The target is Activator of Hsp90 ATPase homologue 1/2-like C-terminal domain-containing protein, from Alphaproteobacteria.

Target sequence: MADEQECRFDFLLDLPRDRAFSLCVDRLDAWWVSPFRNPGEGQVEPGIEPCVGGSCFEIDGNGRQRIWGTVLSIEPPIYVRLAWQVSQEGEEIADPLTASRVMVNFREAGEKTRLEIVHNEFLRHGEKGEQYLVQMQQADGWPRIISNLKTAAANVSWR

Starting minibinder sequence: SGLLKDARMLDRMAAEVERMLEKVMRSGDPEDLRALMKEITDYRDDVYLFRMKVKAWARAVGLQ

Predicted structure:
């Protein structure tokens, strides 16, 4: 319990805070990479229900829904905290109590936004949690997601 | 059952919060405070999720 393992990322997005928050919570379509092993047919449509207890989901071309998280705490445009309900093998975790935790903080940095992503509680995933933490730090983990976020921040049209 | 195991986990978390609070009160160390606040946040989140599980169970067994 006292020796919490975590990975932490701190970076800038070229957007004001309210838009950076909306990019992350309302416009997942612009940056989302399905974390599931078999994401289903066609383009997935990701989303977050932006309330405590809300589902984090994706829907495939056949209307099949998968849940990748549960919102634990949300205060627009300041932060969102969620249970990360995807196993190291890319499978759904039905019980969010047995899932790791992700927190995203949004801080103003002039006309830009500084994001901090903290992913911890990997031992909730079981004995392989340490390997999962290492995996999320690899190029195909959080770094890929962050690269997509930066690209989306530059290209998304706000309406 | 799974719910009773969850309840025991919550009991252990509450005890940990108490222990960590006592440490902060002795040390006055900002890092100890940060650790305490994280544990409180984790406890709050897990209580909320447990409540959701109890509701789901109650519906499944016809109590709700």

All structures and changes in binding described here are computed predictions, not laboratory measurements.

## Round 1: D45E

D45E lengthens an acidic side chain on the binder's second helix, where D45 rests against target L72 and forms a salt bridge with target R81. The substitution is predicted to diminish binding. Glutamate keeps both contacts and also presses against R81, so the extra methylene may simply make the charge harder to place comfortably.

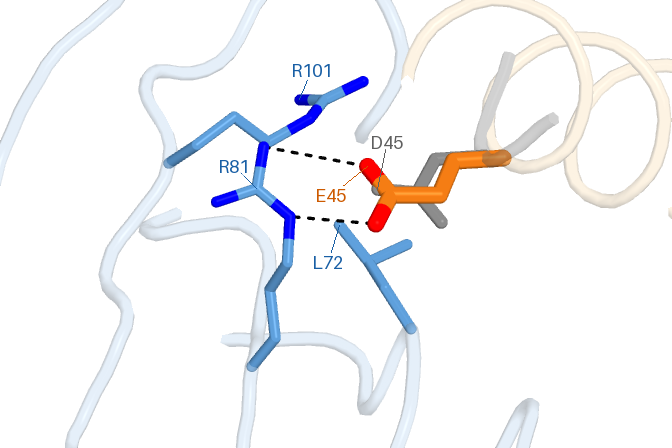
D45E beside target L72, R81 and R101, with the old side chain in gray, the new one in orange and target residues in blue. Throughout, dashed lines are the polar contacts of just the one model drawn; the text goes by what most predictions agree on, which may be fewer bonds.

## Round 2: K38N

K38N replaces a binder lysine that pairs with target E121. Predicted binding is essentially unchanged, and the lysine stays. Asparagine makes no lasting contact with the target, which suggests that this salt bridge contributes little.

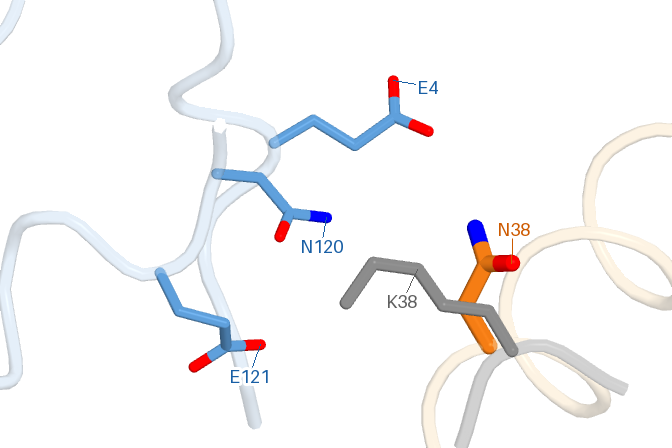
K38N with target E4, N120 and E121.

## Round 3: M52Y

M52Y puts an aromatic ring where the binder's methionine only grazes target G53. Predicted binding is much weaker. The variant has no reliable bound pose, so the cause is uncertain, but a rigid ring may not fit so near the target's backbone.

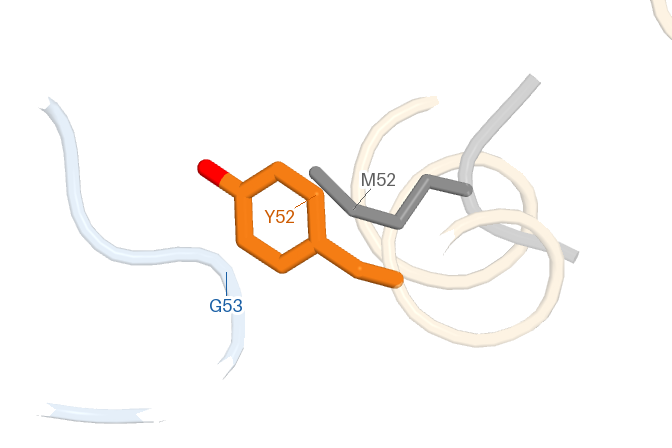
M52Y with target G53.

## Round 4: L49A

L49A trims a binder leucine that nestles against target L72, P96 and L97. This is predicted to diminish binding sharply. The binder can no longer be placed with confidence, probably because alanine is too short to cover this hydrophobic patch.

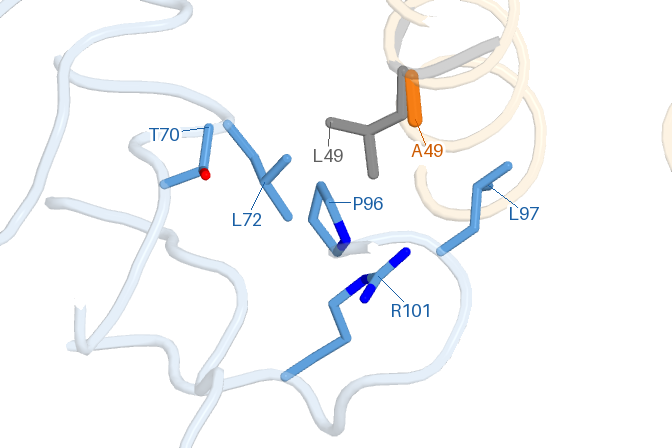
L49A, laid onto the earlier design's pose, with target T70, L72, P96, L97 and R101.

## Round 5: K53Y

Binder K53 lies along target loop residues D95 and L97 and forms a salt bridge with D95. With K53Y, predicted binding is far weaker. No dependable complex emerges, though losing the positive charge that faces D95 is a plausible part of the cost.

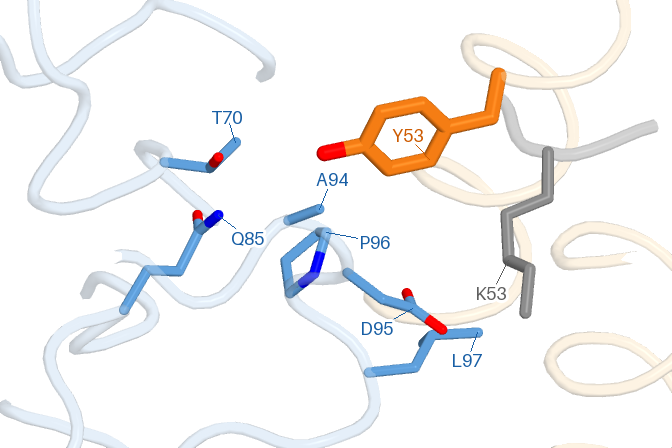
K53Y with target T70, Q85, A94, D95, P96 and L97.

## Round 6: L49Y

L49Y enlarges the binder leucine that meets target L72, P96 and L97. It is predicted to diminish binding greatly, and the bound arrangement becomes uncertain. Read alongside alanine, this suggests a site suited to leucine's size and shape, with little room for a ring bearing a polar hydroxyl.

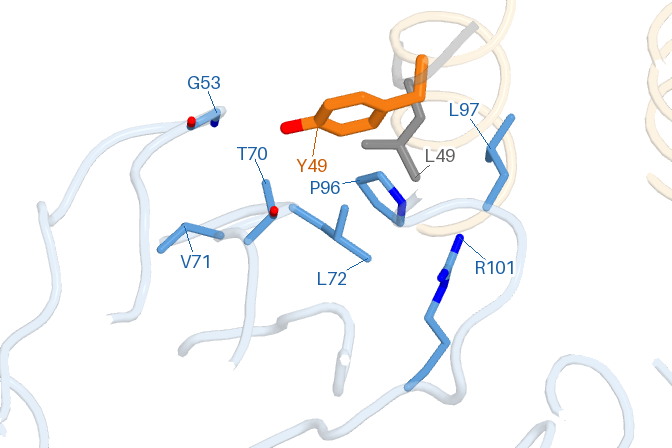
L49Y with target G53, T70, V71, L72, P96, L97 and R101.

## Round 7: D45Q

D45Q puts a neutral amide in place of the binder aspartate that touches target L72 and pairs with target R81. Much weaker predicted binding follows, with no trustworthy pose. Glutamine is about as long as glutamate but cannot form a salt bridge, so its larger penalty points to the importance of the charge.

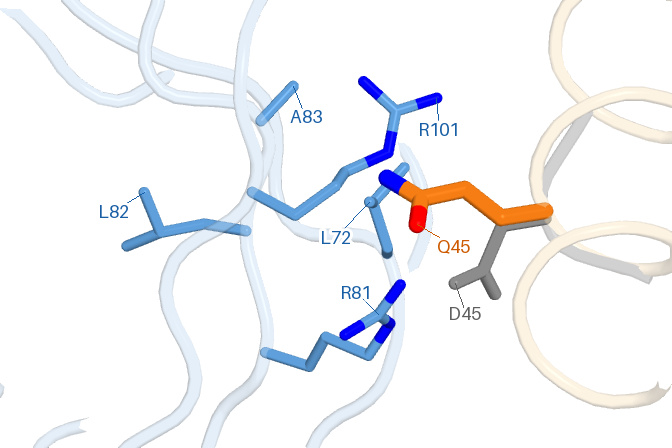
D45Q, overlaid on the earlier design's pose, with target L72, R81, L82, A83 and R101.

## Round 8: K53R

K53R swaps one positive side chain for another where the binder's lysine contacts target L97 and pairs with target D95. Predicted binding is far weaker, and the binder's placement is unresolved. Charge alone seems insufficient here. Arginine and tyrosine both end in broad, flat groups, which may suit this loop less well than slender lysine.

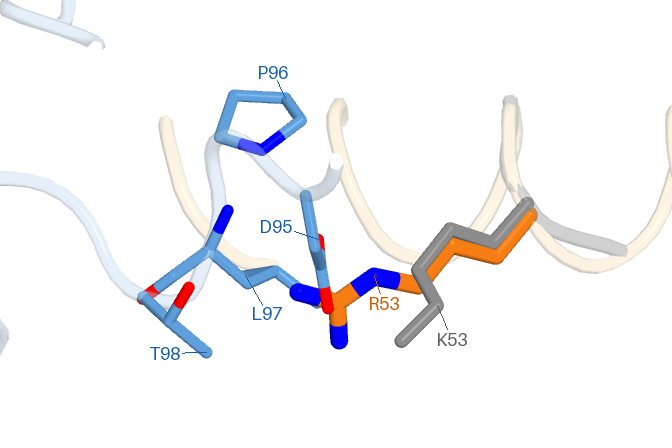
K53R, laid onto the earlier design's pose, with target D95, P96, L97 and T98.

## Round 9: Y48V

Y48V shrinks a binder tyrosine that leans on target V52 and G53 and hydrogen-bonds to the backbone of that valine. The substitution is predicted to boost binding, making this the best design so far.

Binder V48 keeps only the nonpolar contact with target V52. Elsewhere, binder D45 gains a salt bridge with target R101 and binder L49 and M52 reach target T70, while binder K53 loses its packing against target D95. Removing the ring may let the helix settle in a way that outweighs the lost hydrogen bond.

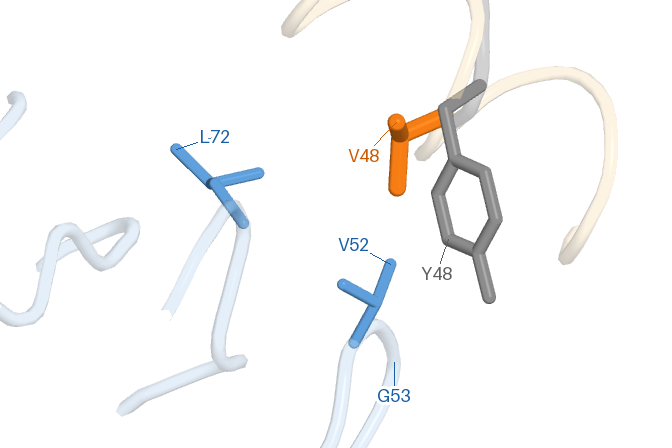
Y48V with target V52, G53 and L72.

## Round 10: M52V

With Y48V in place, M52V shortens a binder methionine that now touches target G53 and T70. Predicted binding is stronger, and Y48V/M52V becomes the best design so far.

The new valine contacts only G53. Binder V48 now meets target L72, binder L49 reaches target A83, and binder K53 touches target P96, although the bridge from binder D45 to target R101 is lost. A compact side chain here probably lets its neighbors fit more snugly, consistent with the penalty for tyrosine.

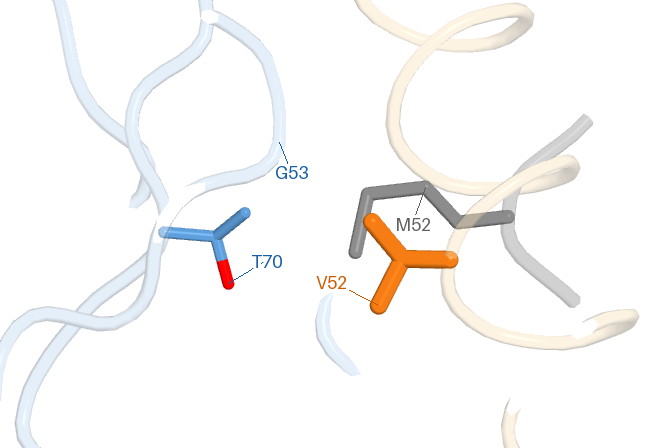
M52V with target G53 and T70.

## Round 11: V52G

V52G removes the side chain of binder V52, which sits against target G53. This is predicted to diminish binding severely. Glycine makes no steady contact, and binder D45 loses its packing against target R81. The position seems to need some bulk, and glycine's flexibility may also destabilize the helix.

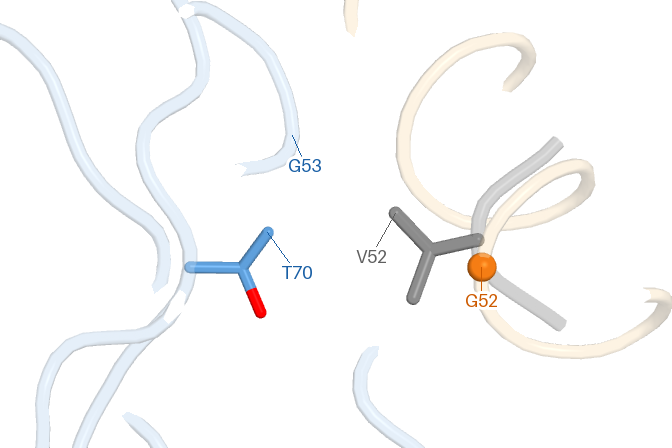
Binder V52G with target G53 and T70.

## Round 12: D42R

D42R reverses the charge of a binder aspartate that lies near the similarly negative target E121. Predicted binding is stronger, so D42R joins Y48V/M52V in the best design so far.

Arginine lies against E121 and forms a salt bridge with it, despite being near positive target R124. Binder R44 gains a hydrogen bond to the backbone of target L72, and binder K53 again rests on target D95. In exchange, binder K38 loses its bridge to E121, and binder D45 and V48 lose packing against target R81 and L72, respectively. Turning a repulsion into an attraction is the likeliest source of the gain.

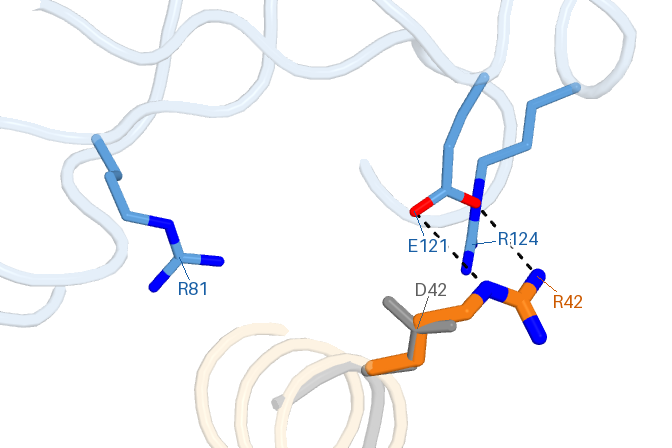
D42R with target R81, E121 and R124.

## Round 13: D45V

D45V places a branched, nonpolar residue at binder D45, which still touches target L72 and pairs with target R81. The change is predicted to diminish binding greatly. There is no convincing pose to inspect, but valine, like glutamine, has no charge to offer R81, which may explain the loss.

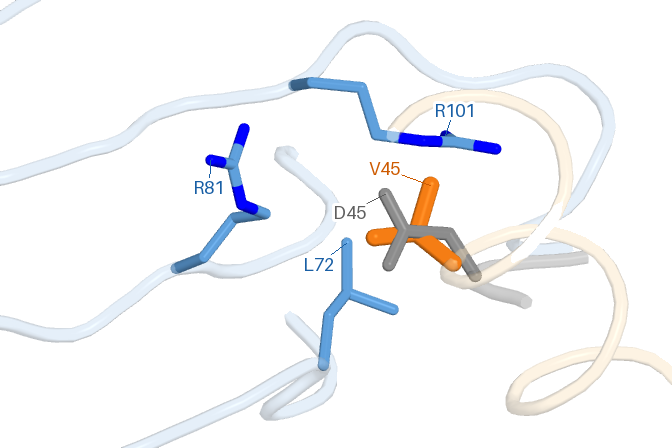
D45V with target L72, R81 and R101.

## Round 14: V48L

V48L adds a carbon to the binder valine that contacts target V52. Predicted binding is weaker than for the best design so far. Leucine touches both target V52 and L72, but binder R44 loses its hydrogen bond, binder L49 leaves target A83, and binder V52 leaves target G53. As with tyrosine, a larger side chain may make extra contacts at its neighbors' expense.

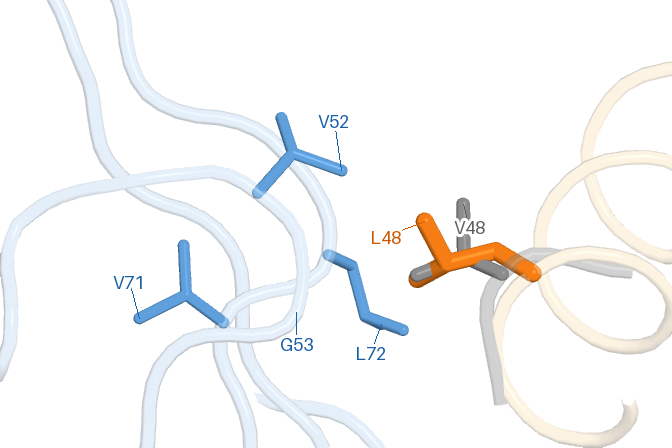
V48L with target V52, G53, V71 and L72.

## Round 15: M25E

M25E adds a charge on the binder's first helix, where methionine has no sustained contact with the target. Predicted binding stays about the same, and the substitution is not carried forward. Glutamate does not engage the target either, as expected for a position away from the interface.

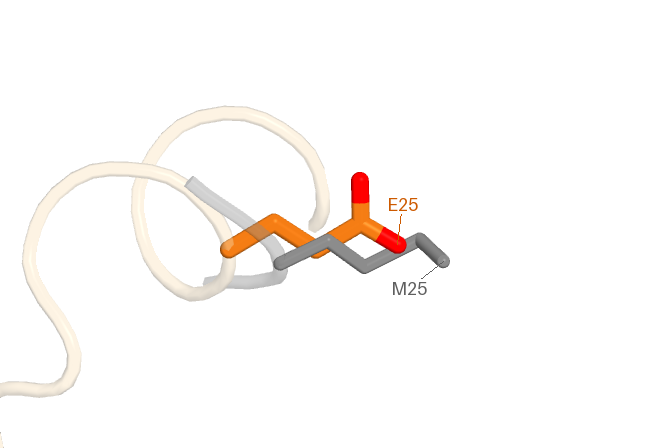
M25E, with no target residue near enough to be drawn.

## Round 16: D6M

D6M replaces an aspartate on the binder's first helix that touches target L97 and sits near negative target D95. The result is much weaker predicted binding.

Methionine keeps the L97 contact, but binder M9, L49 and K53 lose packing against target L97, A83 and D95, respectively. Binder D45 gains a bridge to target R101 while nearing negative target E121, and binder V48 picks up target L72. These mixed changes do not clearly explain so large a loss, though a shift of the whole binder may outweigh any relief from repulsion.

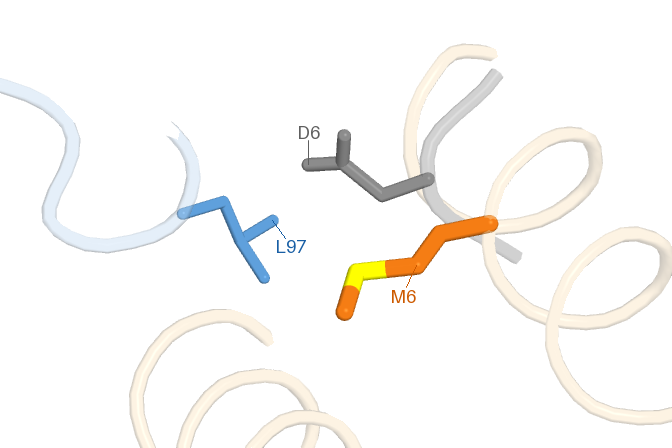
D6M with target L97.

## Round 17: D45W

D45W puts tryptophan in place of the binder aspartate that contacts target L72 and bridges to target R81. It is predicted to diminish binding sharply. The ring lies against target L72, S73 and R81, but the salt bridge is gone. Binder R44 is no longer close to R81 and loses its hydrogen bond, and binder V48 parts from target V52. Added surface apparently cannot replace the charge pair.

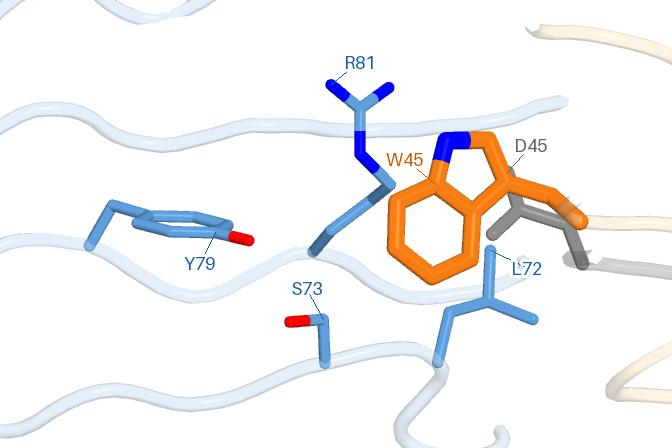
D45W with target L72, S73, Y79 and R81.

## The final design

The best design overall carries D42R/Y48V/M52V, and its predicted binding is much stronger than that of the starting design, with a confidently modelled interface.

Final sequence: SGLLKDARMLDRMAAEVERMLEKVMRSGDPEDLRALMKEITRYRDDVVLFRVKVKAWARAVGLQ

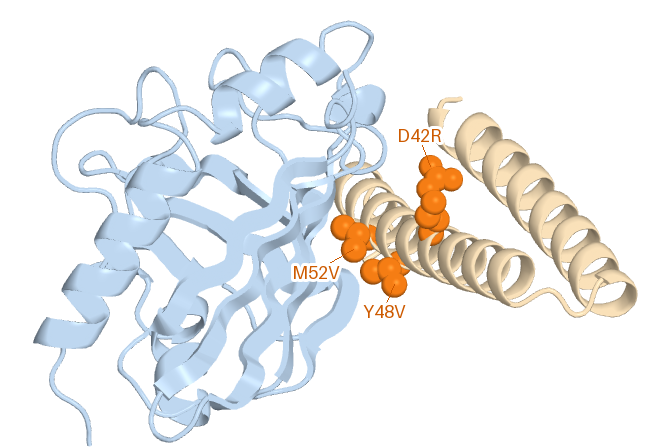
The whole final complex, with the target in pale blue, the binder in pale orange and side chains that differ from the start as orange spheres.

## What this target wants

The predictions favor a binder whose second helix offers a closely fitted nonpolar surface. Leucine at binder position 49 covers target T70, L72, A83, P96 and L97. Compact valines at binder positions 48 and 52 meet target V52 and G53, respectively.

Around that surface, the predictions favor matched charges: binder R42 facing target E121, the short binder D45 facing target R81, and binder K53 facing target D95. Binder D46 pairs with target R101 and R124, and binder R44 hydrogen-bonds to the backbone of target L72, though no round tests either position. On the first helix, binder D6 and M9 touch target L97, and aspartate is much preferred to methionine at position 6.

On the binder, the predictions argue against larger side chains at 48 and 52, glycine at 52, alanine or tyrosine at 49, a longer or uncharged residue at 45, and tyrosine or even arginine at 53. They tend to favor side chains that leave their neighbors well seated over those that merely add contacts of their own.